# Reshaping a nanobody's loops against a stress-response A/B barrel protein

An isoleucine juts from a helix of the target, a stress-response A/B barrel domain-containing protein from the DPANN group, and two loops of the starting nanobody closed around it. No binding measurements lie behind this account; every structure and outcome was computed.

Target sequence: MYIHIALFKWKQNVTTAQIKKTLQSIKKLKTKIKGVTSIYCGKNVHKMAKGFTHGAVIIAENKSALTSYRKHVDHIQIAETVIATTKDGLGFDFEDSQI

Starting nanobody: QVQLQESGGGLVQAGGSLRLSCTYSGQDTTIFALGWFRQAPGKERETVATIKIVGGITQYADAVKGRFTISRDNAKDTVYLEMNSLKPEDTAVYYCASREATSRLRLPWNWGQGTQVTVSS

Folding the sequences together gives this model.
Amino acid sequence: MYIHIALFKWKQNVTTAQIKKTLQSIKKLKTKIKGVTSIYCGKNVHKMAKGFTHGAVIIAENKSALTSYRKHVDHIQIAETVIATTKDGLGFDFEDSQI
Amino acid sequence: QVQLQESGGGLVQAGGSLRLSCTYSGQDTTIFALGWFRQAPGKERETVATIKIVGGITQYADAVKGRFTISRDNAKDTVYLEMNSLKPEDTAVYYCASREATSRLRLPWNWGQGTQVTVSS
């Protein structure tokens, strides 16, 4: 099981509506990509957030499914929007049970 | 970033044709565009052709328009440069390149090792 975490720090002029639309678009990718089992998105409620206000978690059956997620045209379009609307971000990938 | 492997370079007479291939592997980023650059001896590296992944939009340097064609095969993770009507001034090392991004910004162009194209008169 492969897990991708994305954290977002938005530019000052980005509205709550724009953020919601972007996160909703990420969630919709679950139904478009074989082997992606879950997508969770939400607002960070932790006080020590260092300005990262939102996150997404993508759970995939294997590495190939996560690669398919990154290659999907809808994901590439979302990634272009994310780059244009964020001042910083963090991506973190790991395989569950590989310690 | 992806690992890029070029092939198909060589020696060809003026007016001839070559097809360059580039396979990309090990993708752990988002690729937005692929392309070919070249560098002749004593000159700066210059863009030859690019192709965007979304929409397939191509761009070409003026010097190669109508003679060179960039394309890609999604199933094979391969990008091509078809070079026709070659001229001696096309002599250069040709680099495959990828334009990638992390979650926070677009990265500089990532290049392969290059393949030599030599066009003789």

Residues are numbered sequentially along each chain, not by an antibody scheme.

That isoleucine, the target's Ile76, was covered by the binder's Thr30 and Phe32 in CDR1 and Val54 in CDR2. Nearby, binder Gln27 rested against target Lys71, which also formed a salt bridge with framework Asp77. CDR3 reached target Ile83 and the strand running from Asp88 to Gly91. Each mutant was built from the running best, initially this starting design, and compared with it.

## Asp28→Val + Ser103→Tyr + Arg104→Lys

With these replacements, binding would probably have been compromised. In CDR3, Ser103 had hydrogen-bonded to the backbone of target Leu90 and Gly91, and Arg104 had lain against Asp88 and Gly89. Asp28 in CDR1 had only grazed target Arg70. The mutant could not be placed reliably, but a bulky tyrosine may have been a poor fit so close to the strand.

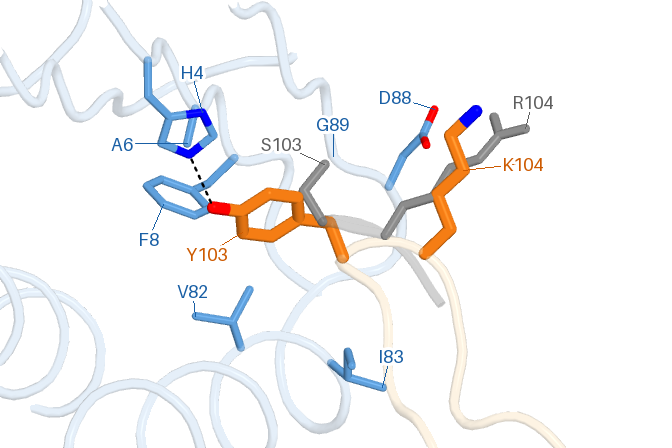
Ser103→Tyr and Arg104→Lys near target Phe8, Ile83, Asp88 and Gly89, with old side chains gray, new ones orange and target residues blue. The close-ups each come from a single predicted structure, whose polar contacts are dashed; only those that persist from model to model count as bonds in the text.

## Thr29→Val + Phe32→Val + Leu105→Phe

This trio was flagged for a possible loss of predicted affinity. Phe32 had covered target Ile76, Ala79, Glu80 and Ile83, whereas Thr29 had brushed Arg70 and Leu105 in CDR3 had no lasting contact. Valine may have been too short to span that helix face, though without a dependable model of the complex the cause stayed open.

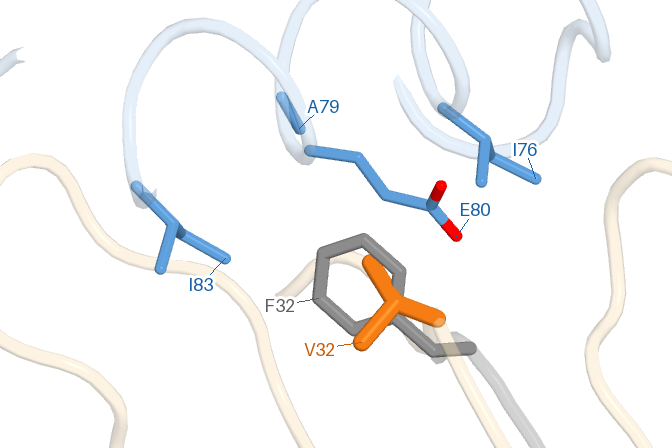
Phe32→Val beside target Ile76, Ala79, Glu80 and Ile83.

## Phe32→Leu + Lys52→Arg + Ser103→Ala

With these changes, the running best was predicted to be outperformed as a binder. Lys52 in CDR2 had made no consistent contact, but Arg52 formed a salt bridge with target Glu80. Leu32 touched the helix more lightly than phenylalanine had, and Ala103 gave up serine's hydrogen bonding, merely skimming target Gly89 to Gly91. Arginine's longer reach and broad charged tip plausibly outweighed those losses, although it was not tested alone. All three replacements were carried forward.

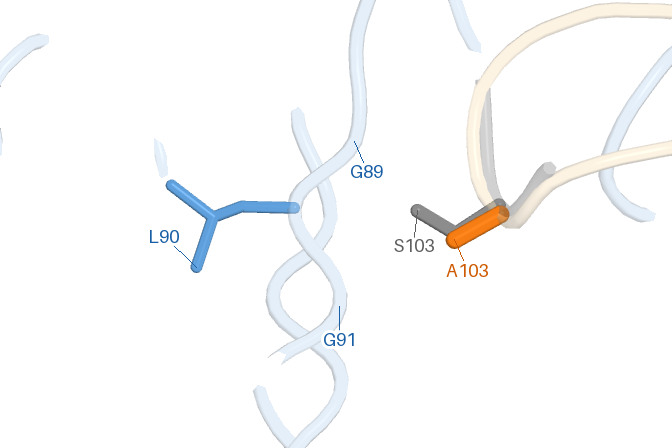
Ser103→Ala beside target Gly89, Leu90 and Gly91.

## Thr29→Val + Ala103→Pro

Relative to the running best, this pair seemed in the model to favor complex formation. Val29 grazed target Arg70, where Thr29 by then had no stable contact. Pro103 settled against target Gly89, which alanine had only skimmed. Glycine leaves the backbone exposed to a compact ring, and proline may also have steadied CDR3. Both replacements joined the running best.

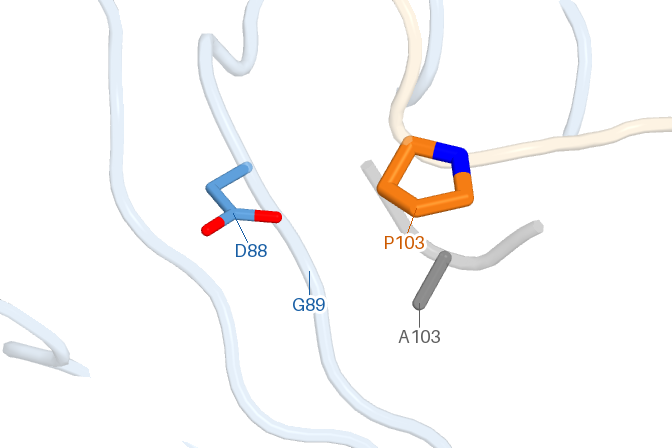
Ala103→Pro near target Asp88 and Gly89, with the old binder laid onto the new pose.

## Asp28→Val + Leu32→Tyr + Ile53→Tyr

Had these replacements been adopted, binding would probably have been severely compromised. Asp28 had made a backbone hydrogen bond with target Arg70, Leu32 had lightly touched Ile76, Ala79 and Glu80, and Ile53 in CDR2 had leaned on Ile76. No trustworthy pose emerged, perhaps because two tyrosines crowded the same patch of helix.

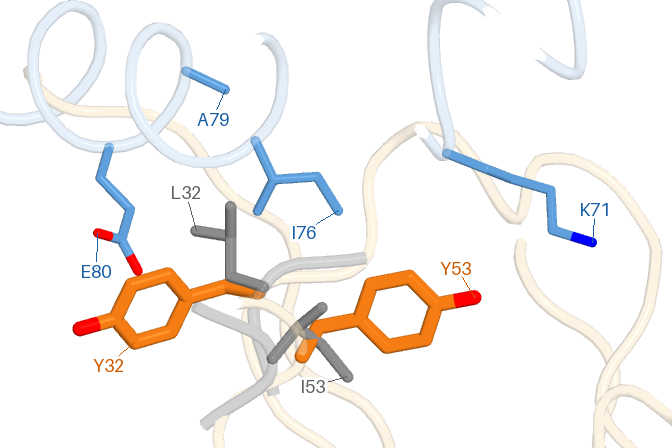
Leu32→Tyr and Ile53→Tyr near target Lys71, Ile76, Ala79 and Glu80, with the mutant laid onto the earlier design's pose.

## Ile31→Phe + Leu32→Ile + Thr102→Val

The prediction flagged a possible affinity loss for this set. Binder position 31 still just brushed target Ile76, and position 102 target Ile83, while Ile32 pressed more firmly on Ile76 and Glu80. Asp28 traded its backbone hydrogen bond for packing and a salt bridge with target Arg70, but came close to target Asp93. Repulsion between those aspartates may have offset the new contacts.

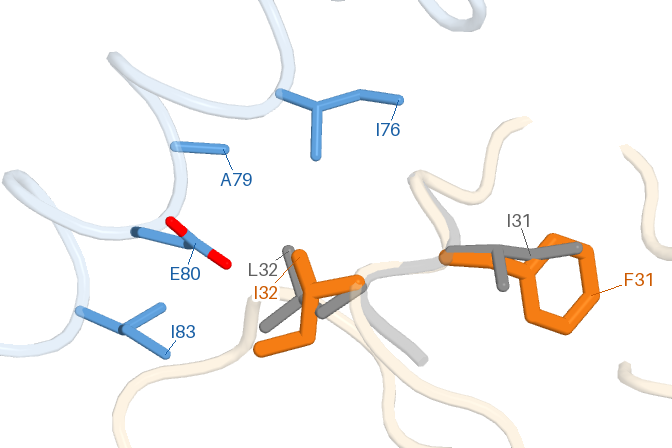
Leu32→Ile and Ile31→Phe near target Ile76, Ala79, Glu80 and Ile83.

## Ile31→Leu + Leu32→Ile

Against this mutant, the running best was expected to remain much the better binder. Leu31 grazed target Ile76 just as isoleucine had, and Ile32 again sat more snugly against Ile76 and Glu80. The contacts did not explain so large a drop.

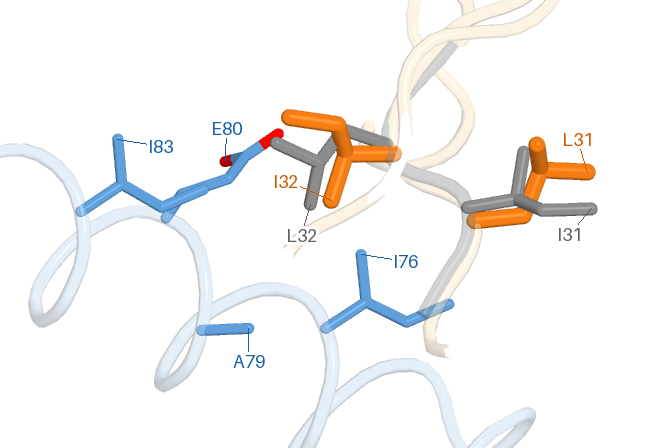
Leu32→Ile and Ile31→Leu beside target Ile76, Ala79, Glu80 and Ile83.

## Thr30→Asn + Leu32→Ile

These replacements seemed, by prediction, to strongly disfavor complex formation. Thr30 had nestled against target His75 and Ile76, next to Leu32's light hold on the helix. The mutant's placement was uncertain. Asparagine lacks threonine's methyl group, so it may have suited that largely nonpolar contact poorly.

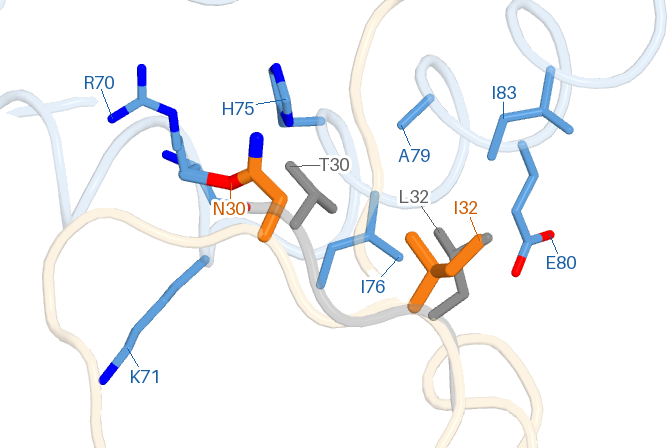
Thr30→Asn and Leu32→Ile near target Lys71, His75, Ile76 and Glu80.

## Val54→Lys + Ala101→Arg

With this pair in place, binding would probably have suffered greatly. Val54 had fitted against target Ile76, Gln77 and Glu80, and Ala101 in CDR3 against Ile83. No convincing complex was found. Although lysine could in principle pair with the glutamate, both changes put long, charged side chains where small nonpolar ones had fitted.

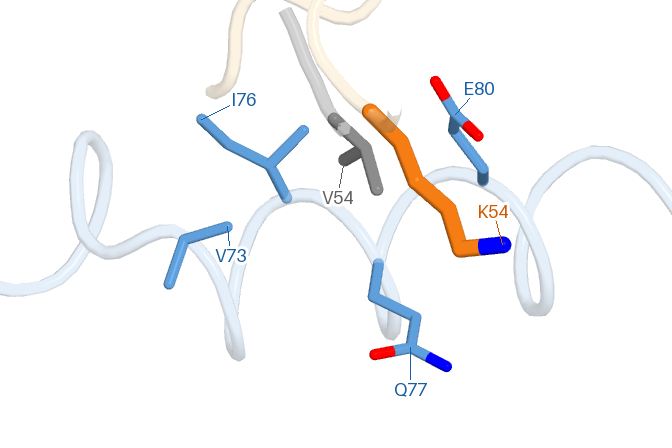
Val54→Lys beside target Val73, Ile76, Gln77 and Glu80.

## Val54→Thr + Ala101→Pro + Leu107→Ile

Here the flag was for a large possible loss of computed affinity. Leu107 in CDR3 had shared target Ile83 with Ala101, while Val54 covered the helix around Ile76. The mutant lacked a reliable pose. Threonine keeps valine's shape but turns a methyl into a hydroxyl, and the other changes may have distorted the fit around target Ile83.

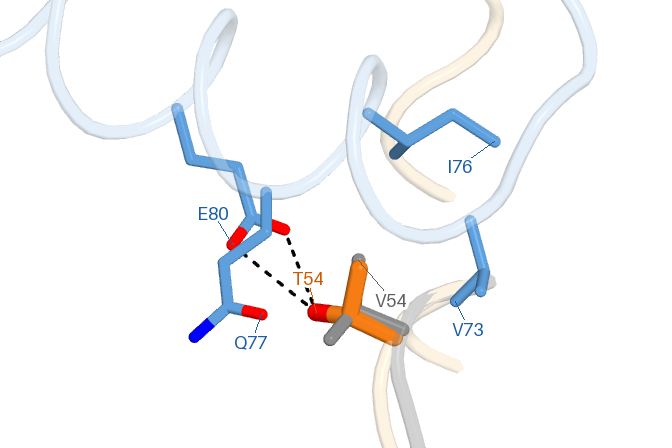
Val54→Thr beside target Val73, Ile76, Gln77 and Glu80.

## Leu32→Met + Ala101→Lys + Leu107→Trp

Faced with this combination, the running best was predicted to stay far ahead as a binder. Leu32 had skimmed the helix, and Ala101 and Leu107 had both rested on target Ile83. The model could not settle on a complex, possibly because lysine and tryptophan demanded more room than that isoleucine's surroundings offered.

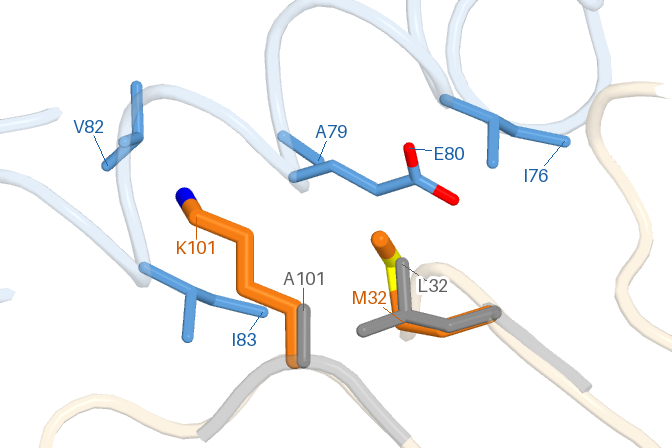
Leu32→Met and Ala101→Lys near target Ile76, Glu80, Val82 and Ile83.

## Leu32→Val + Arg52→Ser + Val54→Leu

Compared with the running best, this set appeared in the model to weigh heavily against complex formation. All three original residues had met target Glu80, Arg52 through its salt bridge. The new arrangement was unresolved, but serine has neither the charge nor the length to keep that bridge, making its loss a likely contributor.

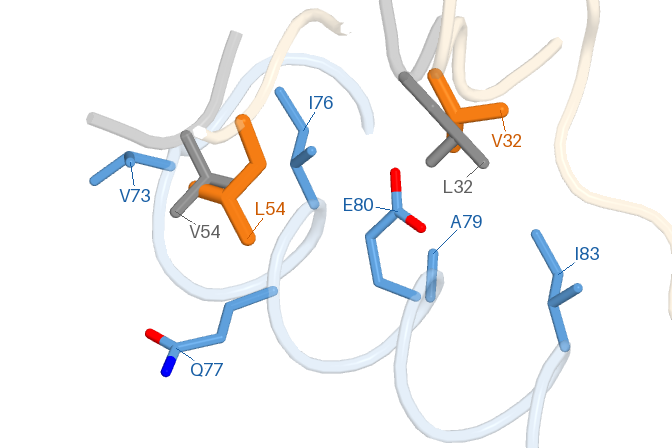
Val54→Leu and Leu32→Val near target Ile76, Gln77, Glu80 and Ile83.

## Ile53→Phe + Pro103→Tyr

If these replacements had been made, binding would probably have been much weaker. Phe53 still lay on target Ile76 and Tyr103 on Gly89, and binder Leu32 even gained contact with target Ile83. The contacts offered no explanation, though losing proline's restraint on the loop may have mattered.

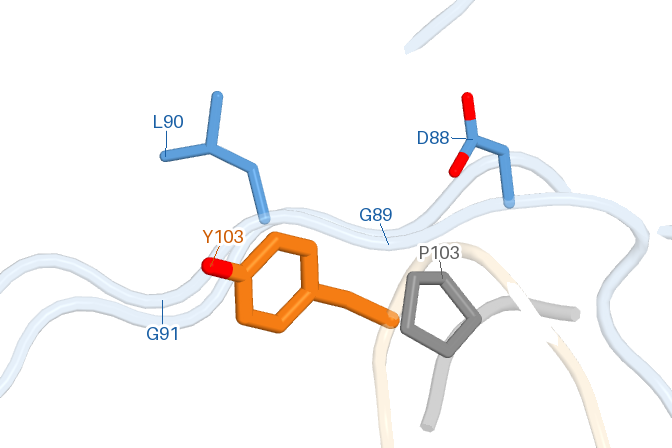
Pro103→Tyr beside target Asp88, Gly89, Leu90 and Gly91.

## Val29→Pro + Leu32→Ile

This pair raised a flag for a steep possible fall in predicted affinity. Pro29 lost valine's faint contact with target Arg70, and Ile32 pressed on Glu80 alone. Asp28 again exchanged its backbone hydrogen bond for a salt bridge to target Arg70 while approaching the like-charged Asp93, suggesting an unhelpful shift of CDR1.

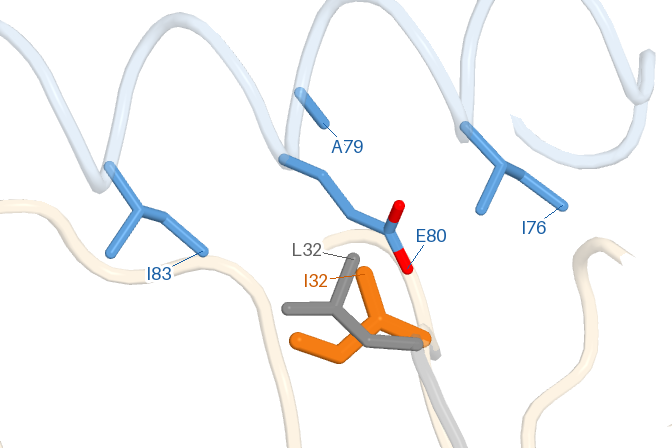
Leu32→Ile beside target Ile76, Ala79, Glu80 and Ile83.

## Leu32→Trp + Thr102→Ile

Set against this mutant, the running best was computed to be the better binder by a wide margin. Leu32 had touched the helix only lightly, as Thr102 had touched target Ile83. Enlarging both gave no credible pose, so a light contact did not necessarily mean there was space to fill.

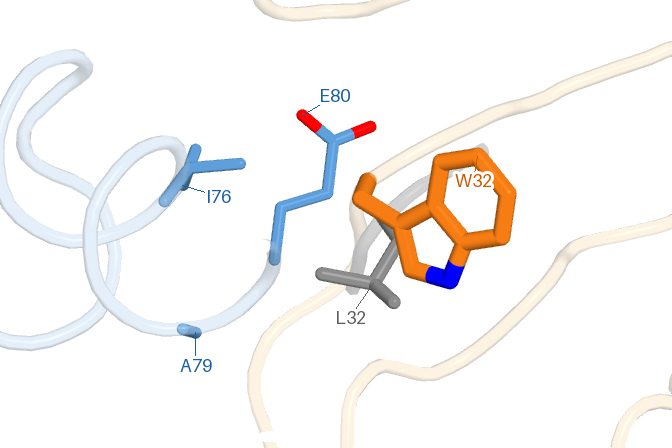
Leu32→Trp beside target Ile76, Ala79 and Glu80.

## Arg52→Ile + Leu107→Gly

Relative to the running best, these changes were modelled as strongly disfavoring the complex. They removed the charge that had paired with target Glu80 and the side chain that had covered target Ile83. The mutant's position could not be pinned down, and either loss could have been responsible.

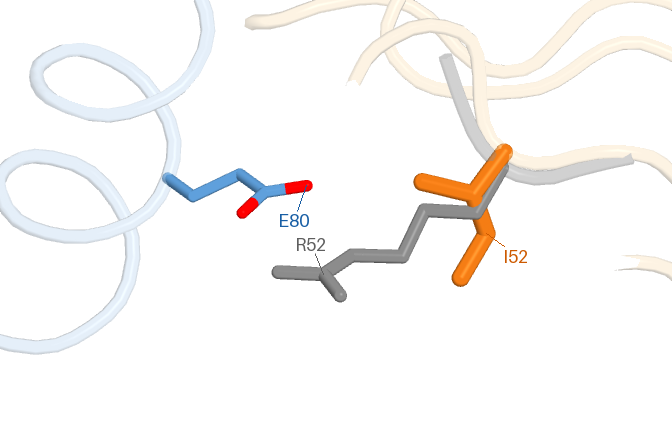
Arg52→Ile near target Glu80, with the mutant laid onto the earlier design's pose.

## Ile31→Phe + Leu32→Ile + Val54→Ile

With these replacements, binding would probably have been sharply reduced. All three original side chains had touched target Ile76, Val54 most firmly, and no dependable pose remained. An earlier mutant with Phe31 and Ile32 had kept a pose and lost less, hinting that position 54 had little spare room, although that mutant also carried Val102.

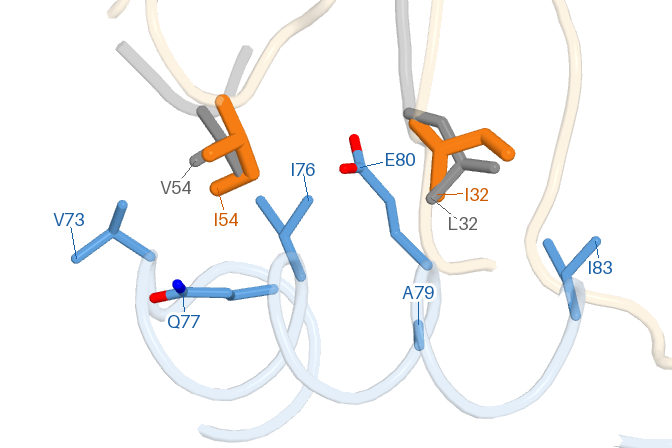
Val54→Ile and Leu32→Ile near target Ile76, Gln77, Glu80 and Ile83.

## Leu105→Phe + Pro108→Lys

This pair was flagged for a large possible gain in predicted affinity. Leu105 had made no lasting contact, but Phe105 lodged among target Ala6, Leu7, Phe8, Val82, Gly89 and Leu90, a mostly nonpolar pocket between helix and strands that suits an aromatic ring. Binder Pro103 exchanged its packing on target Gly89 for a backbone-to-backbone hydrogen bond with Gly91. Leu32 settled onto target Glu80 and Ile83, while Asp28 lost its backbone hydrogen bond with Arg70.

Neither residue at binder position 108 held a contact, yet removing proline may have freed CDR3 to seat the ring. Phe105 had also appeared in an earlier, weaker-scoring mutant, so its predicted value may depend on its neighbors. Both replacements were kept.

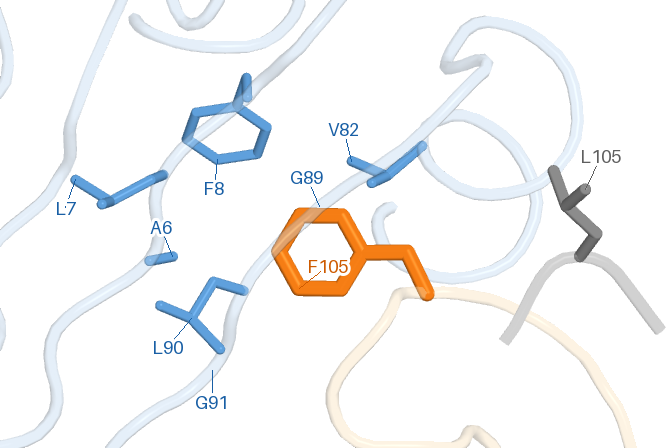
Leu105→Phe among target Ala6, Leu7, Phe8, Val82, Gly89, Leu90 and Gly91, with the old binder laid onto the new pose.

## The resulting design

The best design overall carried Thr29→Val + Phe32→Leu + Lys52→Arg + Ser103→Pro + Leu105→Phe + Pro108→Lys. It was predicted to bind far better than the start, with a confidently modelled interface.

Final nanobody: QVQLQESGGGLVQAGGSLRLSCTYSGQDVTILALGWFRQAPGKERETVATIRIVGGITQYADAVKGRFTISRDNAKDTVYLEMNSLKPEDTAVYYCASREATPRFRLKWNWGQGTQVTVSS

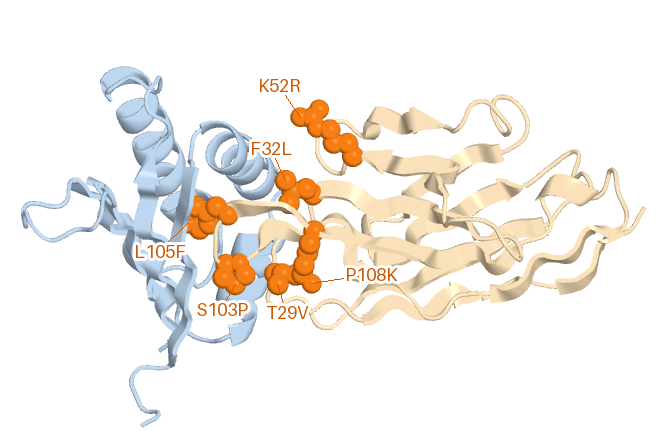
The whole final complex, with the target pale blue, the binder pale orange and side chains that differ from the start as orange spheres.

## What this target wants from a binder

On the helix, the predictions favored modest, mostly nonpolar side chains: binder Thr30, Ile53 and Val54 around target Ile76, and Leu32 and Leu107 against Ile83. They also favored complementary charges, pairing binder Arg52 with target Glu80, Asp77 with Lys71, Asp28 with Lys63 and Arg104 with Asp88.

At the strands, they favored an aromatic ring at binder position 105 in the pocket by target Phe8 and Val82, together with lysine in place of proline at 108. Binder Pro103 and Arg104 paired their backbones with target Gly91 and Gly89, and Arg106 hydrogen-bonded to target Thr86 and the backbone of Ile83 and Lys87.

The predictions disfavored mutants that removed Arg52, replaced Leu32, Val54, Ala101 or Leu107, put aromatic rings at 53 or 103, or brought Asp28 near target Asp93. Because replacements always came in groups, these are cautions about combinations, and no single residue was shown to be responsible.